An exposed β-sheet crowded with glutamate, arginine and histidine poses an awkward chemical problem: a binder has to cover scattered nonpolar patches without stranding the polar groups between them. Here that surface belonged to a ribosomal subunit interface protein from Alcaligenaceae, and the binder was an antibody Fv. All structures and outcomes were computed predictions, and real binding may differ.

Target sequence: MQIQINTDSHIQSSTELRERATAIIQQELKHQQQHLTRVELHLSDVNSGKSGAADKRCLIEARPAGLNPLSAEHKAPDIQLAITEAARQLNRALNTAIAKANSK

Starting Fv: VH: QVQLQQSGAELVRPGTSVKMSCKAAGYTLDYIVMGWIKQRPGHGLEWIGDIDPGDGKINYNEKFKVKATLTADTSSVTAYMQLSSLTSEDSAIYYCTRRLFSFAAYWGQGTLVTVSA VL: DIVMTQSPSSLAMSVGQKVTLSCKSSQSLSAGIYNDNYLAWYQQKPGQSPKMLVYFASFRLSGVPDRFIGSGSGTDFTLTISSVQAEDLADYFCQQGFRKPYTFGAGTKLELK

In silico complex, binder last:
């Protein structure tokens, strides 16, 4: 499963951030690998400068084979938490969509 | 912040081929999906396809699958598009783009192709 | 293919006026539990490449002025320019990113009155 990570100008893109995001996505979507070849993220800072605010945003998308695209979004004060919760929401959406596609 | 530099204008004859380039300055292609879009003068925009040079995966609009061939060179951070069997309908501006999800977030300056007898 | 229909084809406005551009799709562009809409808006000034303003119907790309406001869902989308400036005179295109092949509207030309 390939993972693409995009950042806006307010989020420092680094090898460390890319590695941590990749590890989170691989863990949270570990049961979806047979349905997905690619997952894409956009990381942004919505309210930069506010202390303690839920100002980091992760938007995540997948295009499972034979299904409509699915996406999820989460905001949190920490970027890794935003990624984790967005990935969990996407995983739930994938489970629902796959179960629906398998039923008559 | 992303800079896409496209090759210069081409004046070509019908039945020939043309190959244009798009260089992504300052980024590795492993993390950049590059798309191609056609704009005819006075007409709308048409998505041709995209290429991920990291894994070599290519997606074509079926309308262009025979007309266009997408390639990339990871070492030079350059994407290429070859158009074959040129006709007057291929006269257009061709843009390379960097994709954000399924959208064209950044655009090159365009390569004008003019097909004339 | 998903057909994208823009209206009006052209529009003349004075500086400072509010402008609303319409884009309609032949199929719903909404997906997922958060009803994300796979619609982008682009601006193309004369002699220039297109420039993305809005994606996922309402998210402004970094560096796009706040006067550009995308809204809508399902099949009906709008781009609003809250107070038009002279530099906003351009062609505006919508694009669906829901299903390949990705398709564009024919555009709306915004002119100074």

H: and L: mark the antibody's heavy and light chains, each numbered sequentially, and unprefixed residues belong to the target. Each variant was built on the running best and compared with it.

The first change put arginine in place of L:Tyr55, a framework residue that hydrogen-bonded to His42. It was predicted to be strongly deleterious, and the Fv no longer had a reliable placement. A flexible cation may have been a poor substitute for a ring beside the sheet.

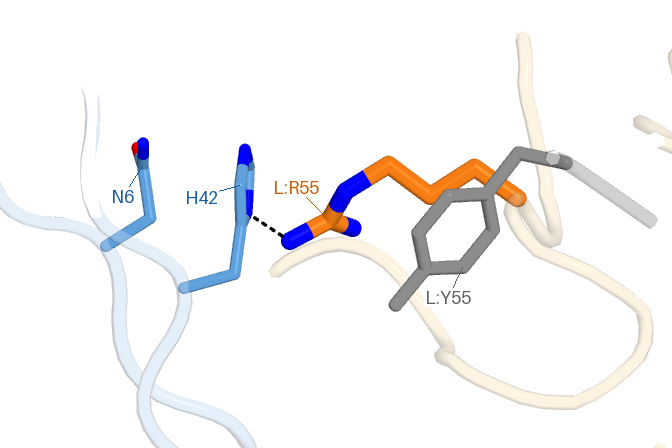
Arginine in place of L:Tyr55 near Asn6 and His42, with the old side chain gray, the new one orange and target residues blue. Dashes in these pictures mark polar contacts in a single prediction; some don't hold up in repeat predictions, and the text doesn't count them.

Histidine in place of L:Phe98 altered a CDR-L3 residue that lay against Asn68 and Pro69 and bonded to Arg63 through its backbone. The prediction was sharply deleterious, with no dependable docking. Proline pairs well with aromatic faces, and the smaller, more polar ring probably covered it poorly.

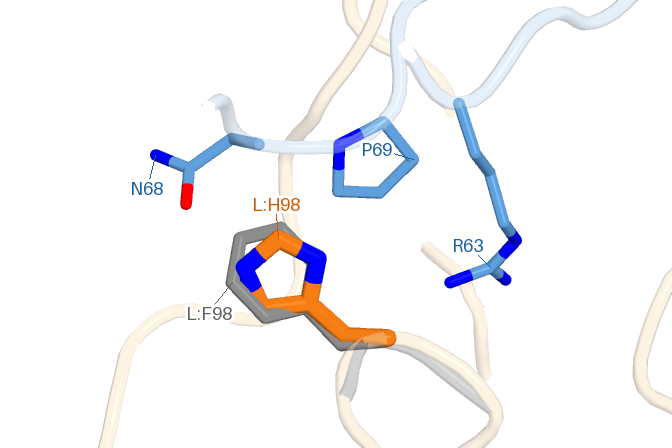
Histidine in place of L:Phe98, overlaid on the earlier pose with Arg63, Asn68 and Pro69.

In CDR-L1, arginine was tried in place of L:Tyr38, which hydrogen-bonded to Glu61 and rested on it and Pro69. This was predicted to be neutral. Arginine kept Pro69 and formed a salt bridge with Glu61, but it sat close to Arg63, which lost its bond to H:Ser102. Attraction and repulsion plausibly cancelled.

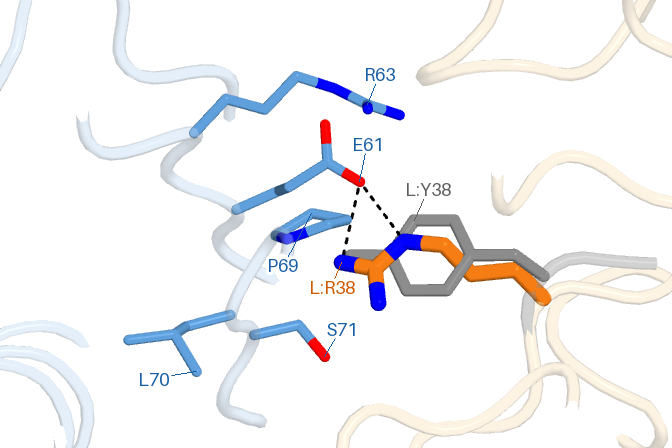
Arginine in place of L:Tyr38 beside Glu61, Arg63 and Pro69.

H:Phe101 in CDR-H3 touched Glu40, Leu41, His42, Leu59 and Glu61, and its backbone bonded to Glu40. Histidine in its place was predicted to be severely deleterious, leaving the binding mode uncertain. Imidazole likely offered too little nonpolar surface for so broad a footprint.

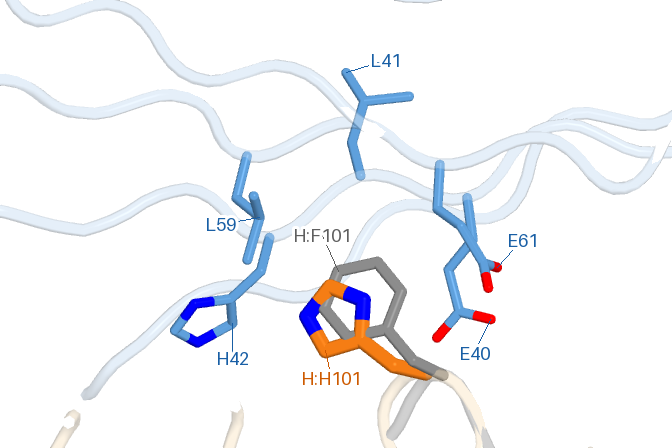
Histidine in place of H:Phe101, overlaid on the earlier pose with Glu40, Leu41, His42, Leu59 and Glu61.

Leucine in place of H:Asp30 changed a CDR-H1 residue with no consistent target contact. The change came out as strongly deleterious in the prediction, and no trustworthy pose emerged. The contacts did not explain this.

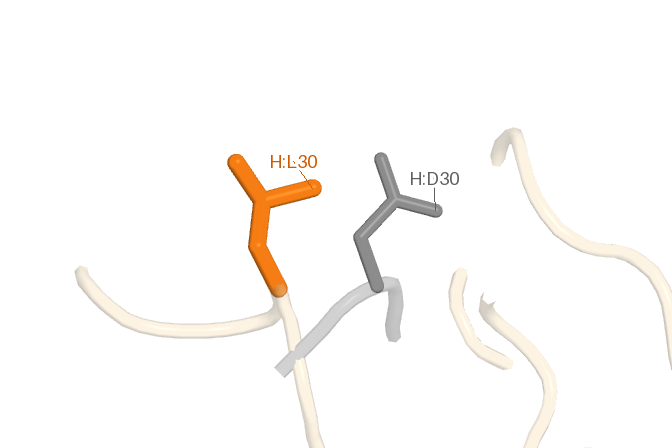
Leucine in place of H:Asp30, overlaid on the earlier pose, with no target residue close enough to draw.

Next came valine in place of L:Ala31, a CDR-L1 residue resting on Pro69. Its predicted effect was neutral. Valine only grazed Asn68, Pro69 and Leu70, while nearby packing gains came with lost hydrogen bonds to Gln2 and Gln89. The extra methyl groups apparently found little to fill.

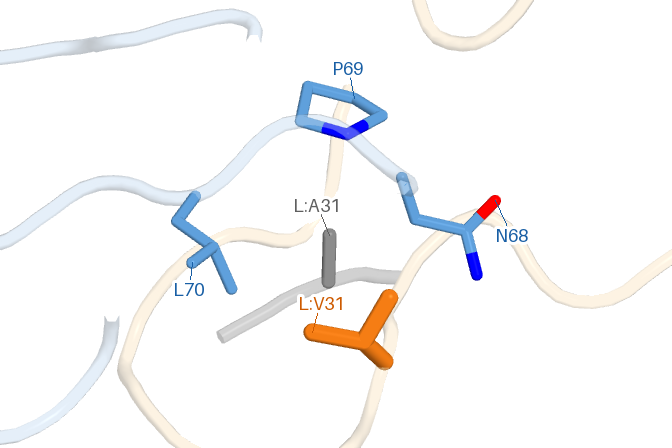
Valine in place of L:Ala31 near Asn68, Pro69 and Leu70.

Leucine in place of H:Phe101 exchanged the ring spanning the sheet from Glu40 to Glu61 for a branched chain. This was predicted to be highly deleterious, with no convincing complex. Hydrophobicity alone seemed insufficient there.

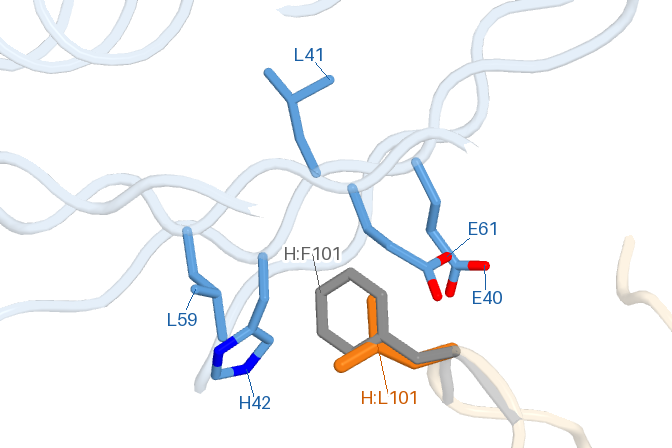
Leucine in place of H:Phe101, overlaid on the earlier pose with Glu40, His42, Leu59 and Glu61.

The neighboring H:Leu100 nestled against Asn6 and His42. Glutamate in its place was predicted to be deleterious. It still touched Asn6 and hydrogen-bonded to His42, but H:Asp52 lost its bond to Gln2 and L:Phe59 left Leu59. One new bond probably could not repay the cost of partly burying a carboxylate near Glu40.

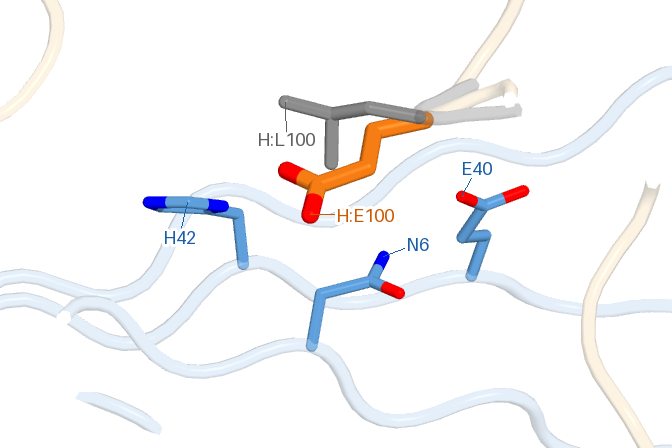
Glutamate in place of H:Leu100 beside Asn6, Glu40 and His42.

Threonine in place of L:Tyr34 shortened a CDR-L1 side chain that touched Ala72 and Gln89 and hydrogen-bonded to the latter. The change was predicted to be strongly beneficial, and this variant became the running best. Threonine bonded to the Ser71 backbone, and L:Ile33, already on Ala93, now also reached Leu70, Thr96 and Ala97. Removing the ring probably let the loop settle between strand and helix, outweighing lost contacts with Gln2, Ser9 and Pro69.

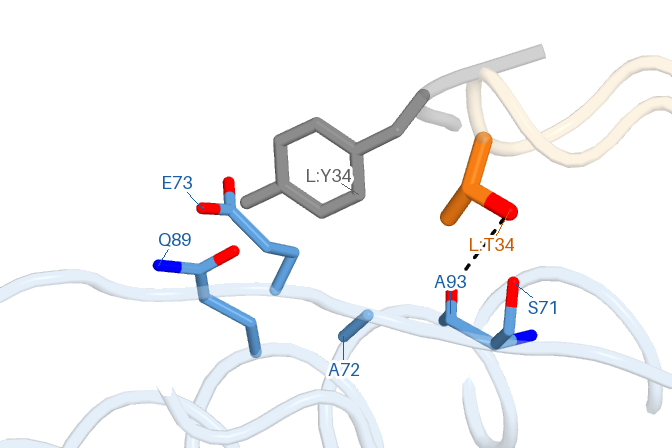
Threonine in place of L:Tyr34 near Ser71, Ala72, Gln89 and Ala93.

On that background, L:Asp36 in the same loop hydrogen-bonded to the Ser71 backbone. Phenylalanine in its place was predicted to be beneficial, and it was carried forward with L:Thr34. The ring lay across Leu59, Ser71, Ala72 and Glu73. L:Tyr38 gained a bond to Ser71 and the H:Tyr31 backbone one to Gln4, though L:Tyr55 lost its bond to His42. Covering Leu59 and removing a negative charge near Glu73 may both have helped.

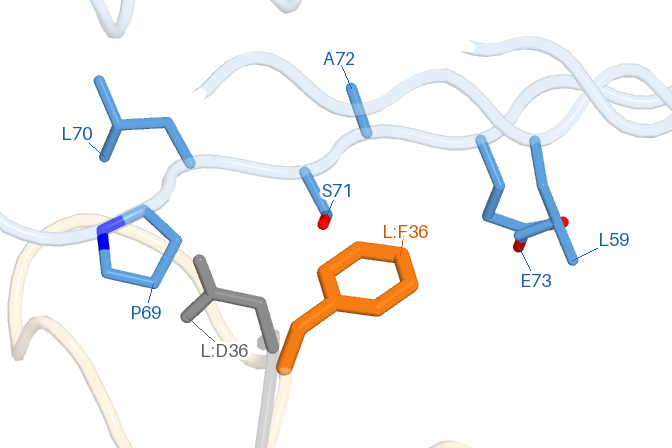
Phenylalanine in place of L:Asp36 with Leu59, Ser71, Ala72 and Glu73.

Tyrosine in place of L:Lys100, a CDR-L3 residue without a lasting target contact, was predicted to be neutral. Tyrosine found no steady partner either, which presumably left the interface indifferent.

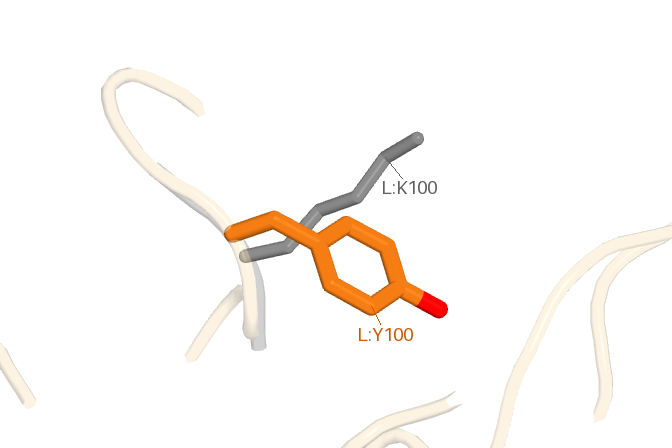
Tyrosine in place of L:Lys100, with no target residue close enough to draw.

Another variant had tyrosine in place of H:Leu100, the residue against Asn6 and His42. The predicted result was deleterious. Tyrosine reached the same partners, while L:Phe59 lost its contact with Arg57. Together with the glutamate result, this suggested a spot suited to a moderately sized nonpolar chain.

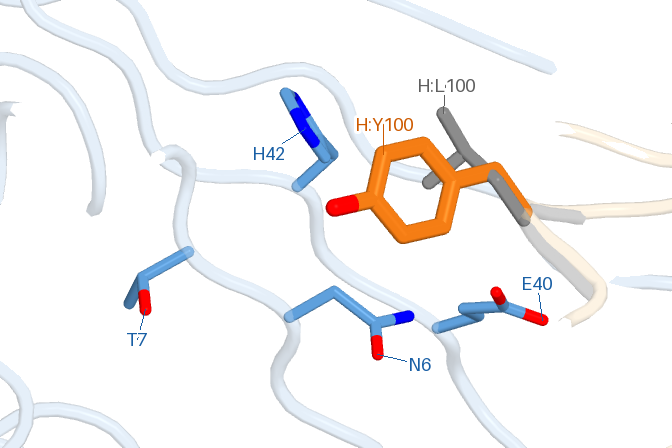
Tyrosine in place of H:Leu100 near Asn6, Thr7, Glu40 and His42.

Threonine in place of L:Phe98 removed the ring from Asn68 and Pro69. This was predicted to be deleterious. The backbone bond to Arg63 survived, but the packing on that loop vanished and L:Ile33 lost Leu70 and Ala97. Gains elsewhere, including an H:Asp30 salt bridge with Arg18, did not compensate. As with histidine, the missing nonpolar face was the likely cause.

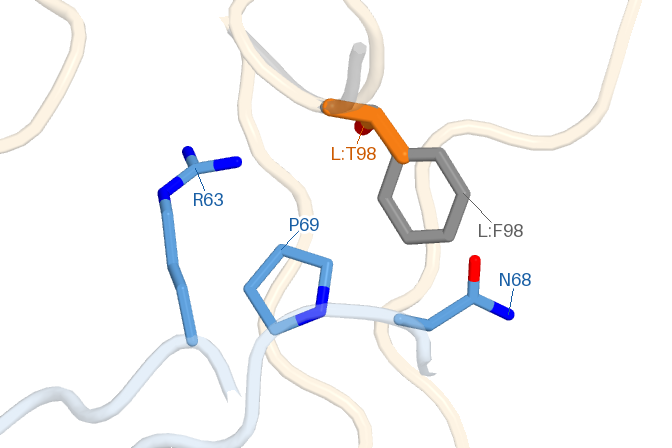
Threonine in place of L:Phe98 beside Arg63, Asn68 and Pro69.

Isoleucine was then tried in place of H:Phe101, which still spanned the middle of the sheet. It was predicted to be markedly deleterious. Isoleucine kept the Glu40 backbone bond and most partners but missed Leu41, and H:Leu100 came off Asn6. A branched chain could apparently touch much the same residues without fitting them as a flat ring did.

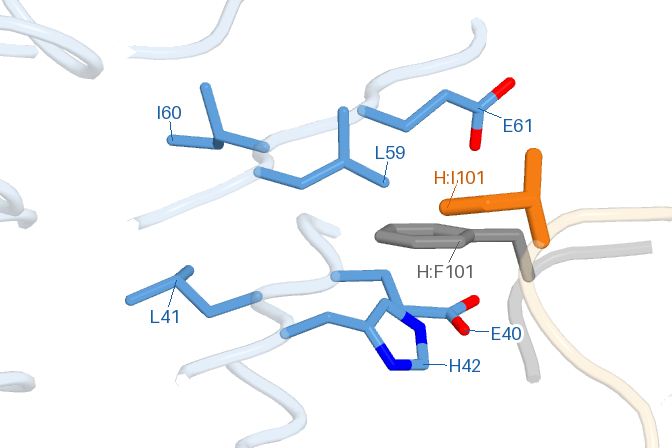
Isoleucine in place of H:Phe101 among Glu40, Leu41, His42, Leu59 and Glu61.

L:Gly97 in CDR-L3 bonded to Arg63 through its backbone. For lysine in its place, the prediction was strongly deleterious. That bond persisted, but contacts shifted across the interface, with losses including H:Tyr31 to Gln4 and L:Phe59 to Glu73. The loop may have needed glycine's small size or backbone freedom, and a cation near Arg63 could have added to the cost.

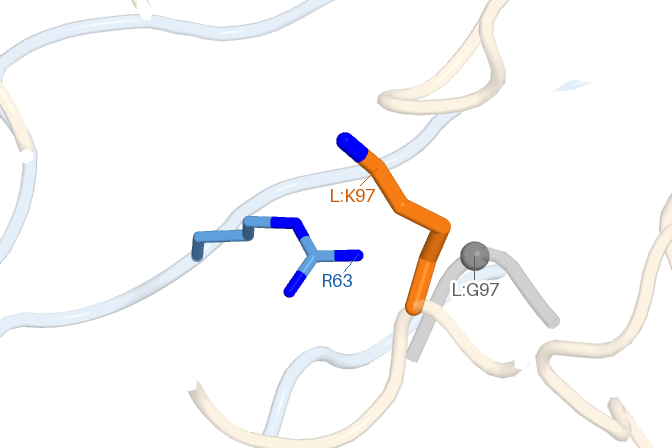
Lysine in place of L:Gly97 beside Arg63.

Leucine in place of H:Phe101, the ring between His42 and Leu59, was also tested with L:Thr34 and L:Phe36 present. It was again predicted to be strongly deleterious. This time there was a pose, in which leucine held only Glu40 and Leu59, the Glu40 backbone bond was gone and H:Leu100 had left Asn6. The improved CDR-L1 seemingly could not make up for the missing ring.

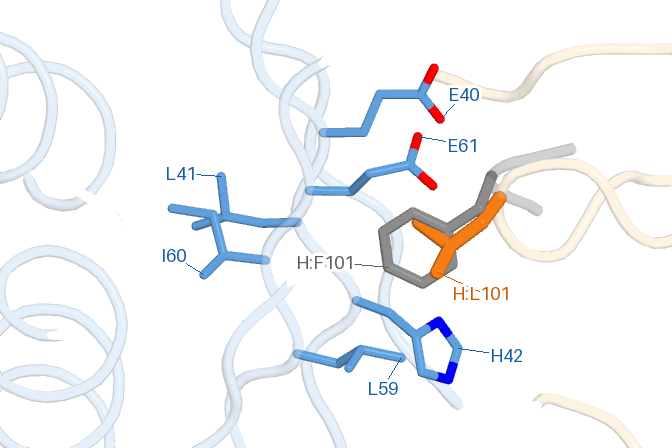
Leucine in place of H:Phe101 with Glu40, Leu41, His42, Leu59 and Glu61.

Histidine in place of H:Tyr31 altered a CDR-H1 residue whose backbone bonded to Gln4. The change was predicted to be neutral. That bond remained, as might be expected of a main-chain interaction, while L:Tyr55 regained His42 and L:Ile33 lost Thr96.

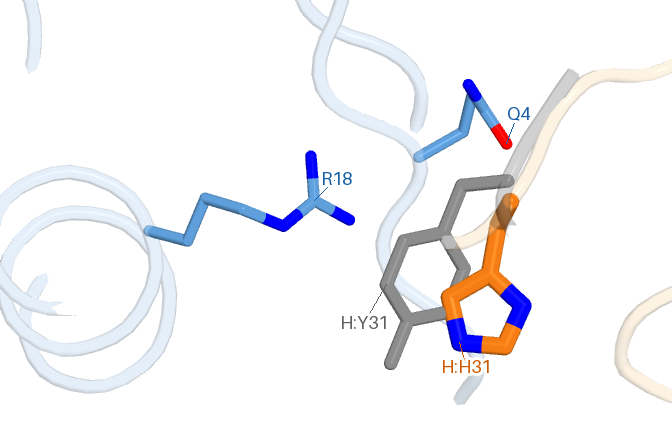
Histidine in place of H:Tyr31 near Gln4 and Arg18.

The best design overall carried threonine in place of L:Tyr34 and phenylalanine in place of L:Asp36. It was predicted to be far better than the starting Fv, with a confidently modelled interface.

Final Fv: VH: QVQLQQSGAELVRPGTSVKMSCKAAGYTLDYIVMGWIKQRPGHGLEWIGDIDPGDGKINYNEKFKVKATLTADTSSVTAYMQLSSLTSEDSAIYYCTRRLFSFAAYWGQGTLVTVSA VL: DIVMTQSPSSLAMSVGQKVTLSCKSSQSLSAGITNFNYLAWYQQKPGQSPKMLVYFASFRLSGVPDRFIGSGSGTDFTLTISSVQAEDLADYFCQQGFRKPYTFGAGTKLELK

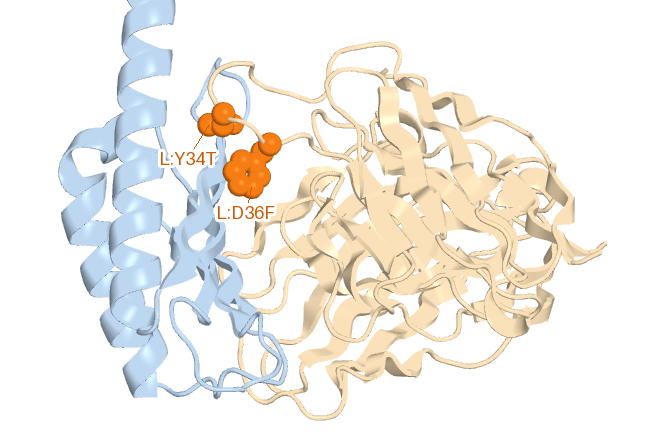
The final complex, with the target pale blue, the binder pale orange and the side chains that differ from the start as orange spheres.

For this target, the predictions favored broad nonpolar rings on the sheet and adjoining loop: phenylalanine at H:101 between His42 and Leu59, at L:98 on Asn68 and Pro69, and at L:36 across Leu59 and the Ser71 strand. They also favored a small residue at L:34, which appeared to let L:Ile33 reach further along the helix, along with leucine at H:100, glycine at L:97, tyrosine at L:55 and, for unclear reasons, aspartate at H:30. Polar contacts framed this core, notably H:Asp52 with Arg38, H:Arg98 with Asn6, L:Tyr38 with Glu61, and the CDR-L3 backbone with Arg63.

The predictions argued against trading the rings at H:101 and L:98 for smaller or more polar groups, and against charge at H:100, L:55 or L:97. The changes tried at L:31, L:38, L:100 and H:31 were tolerated but brought no predicted gain.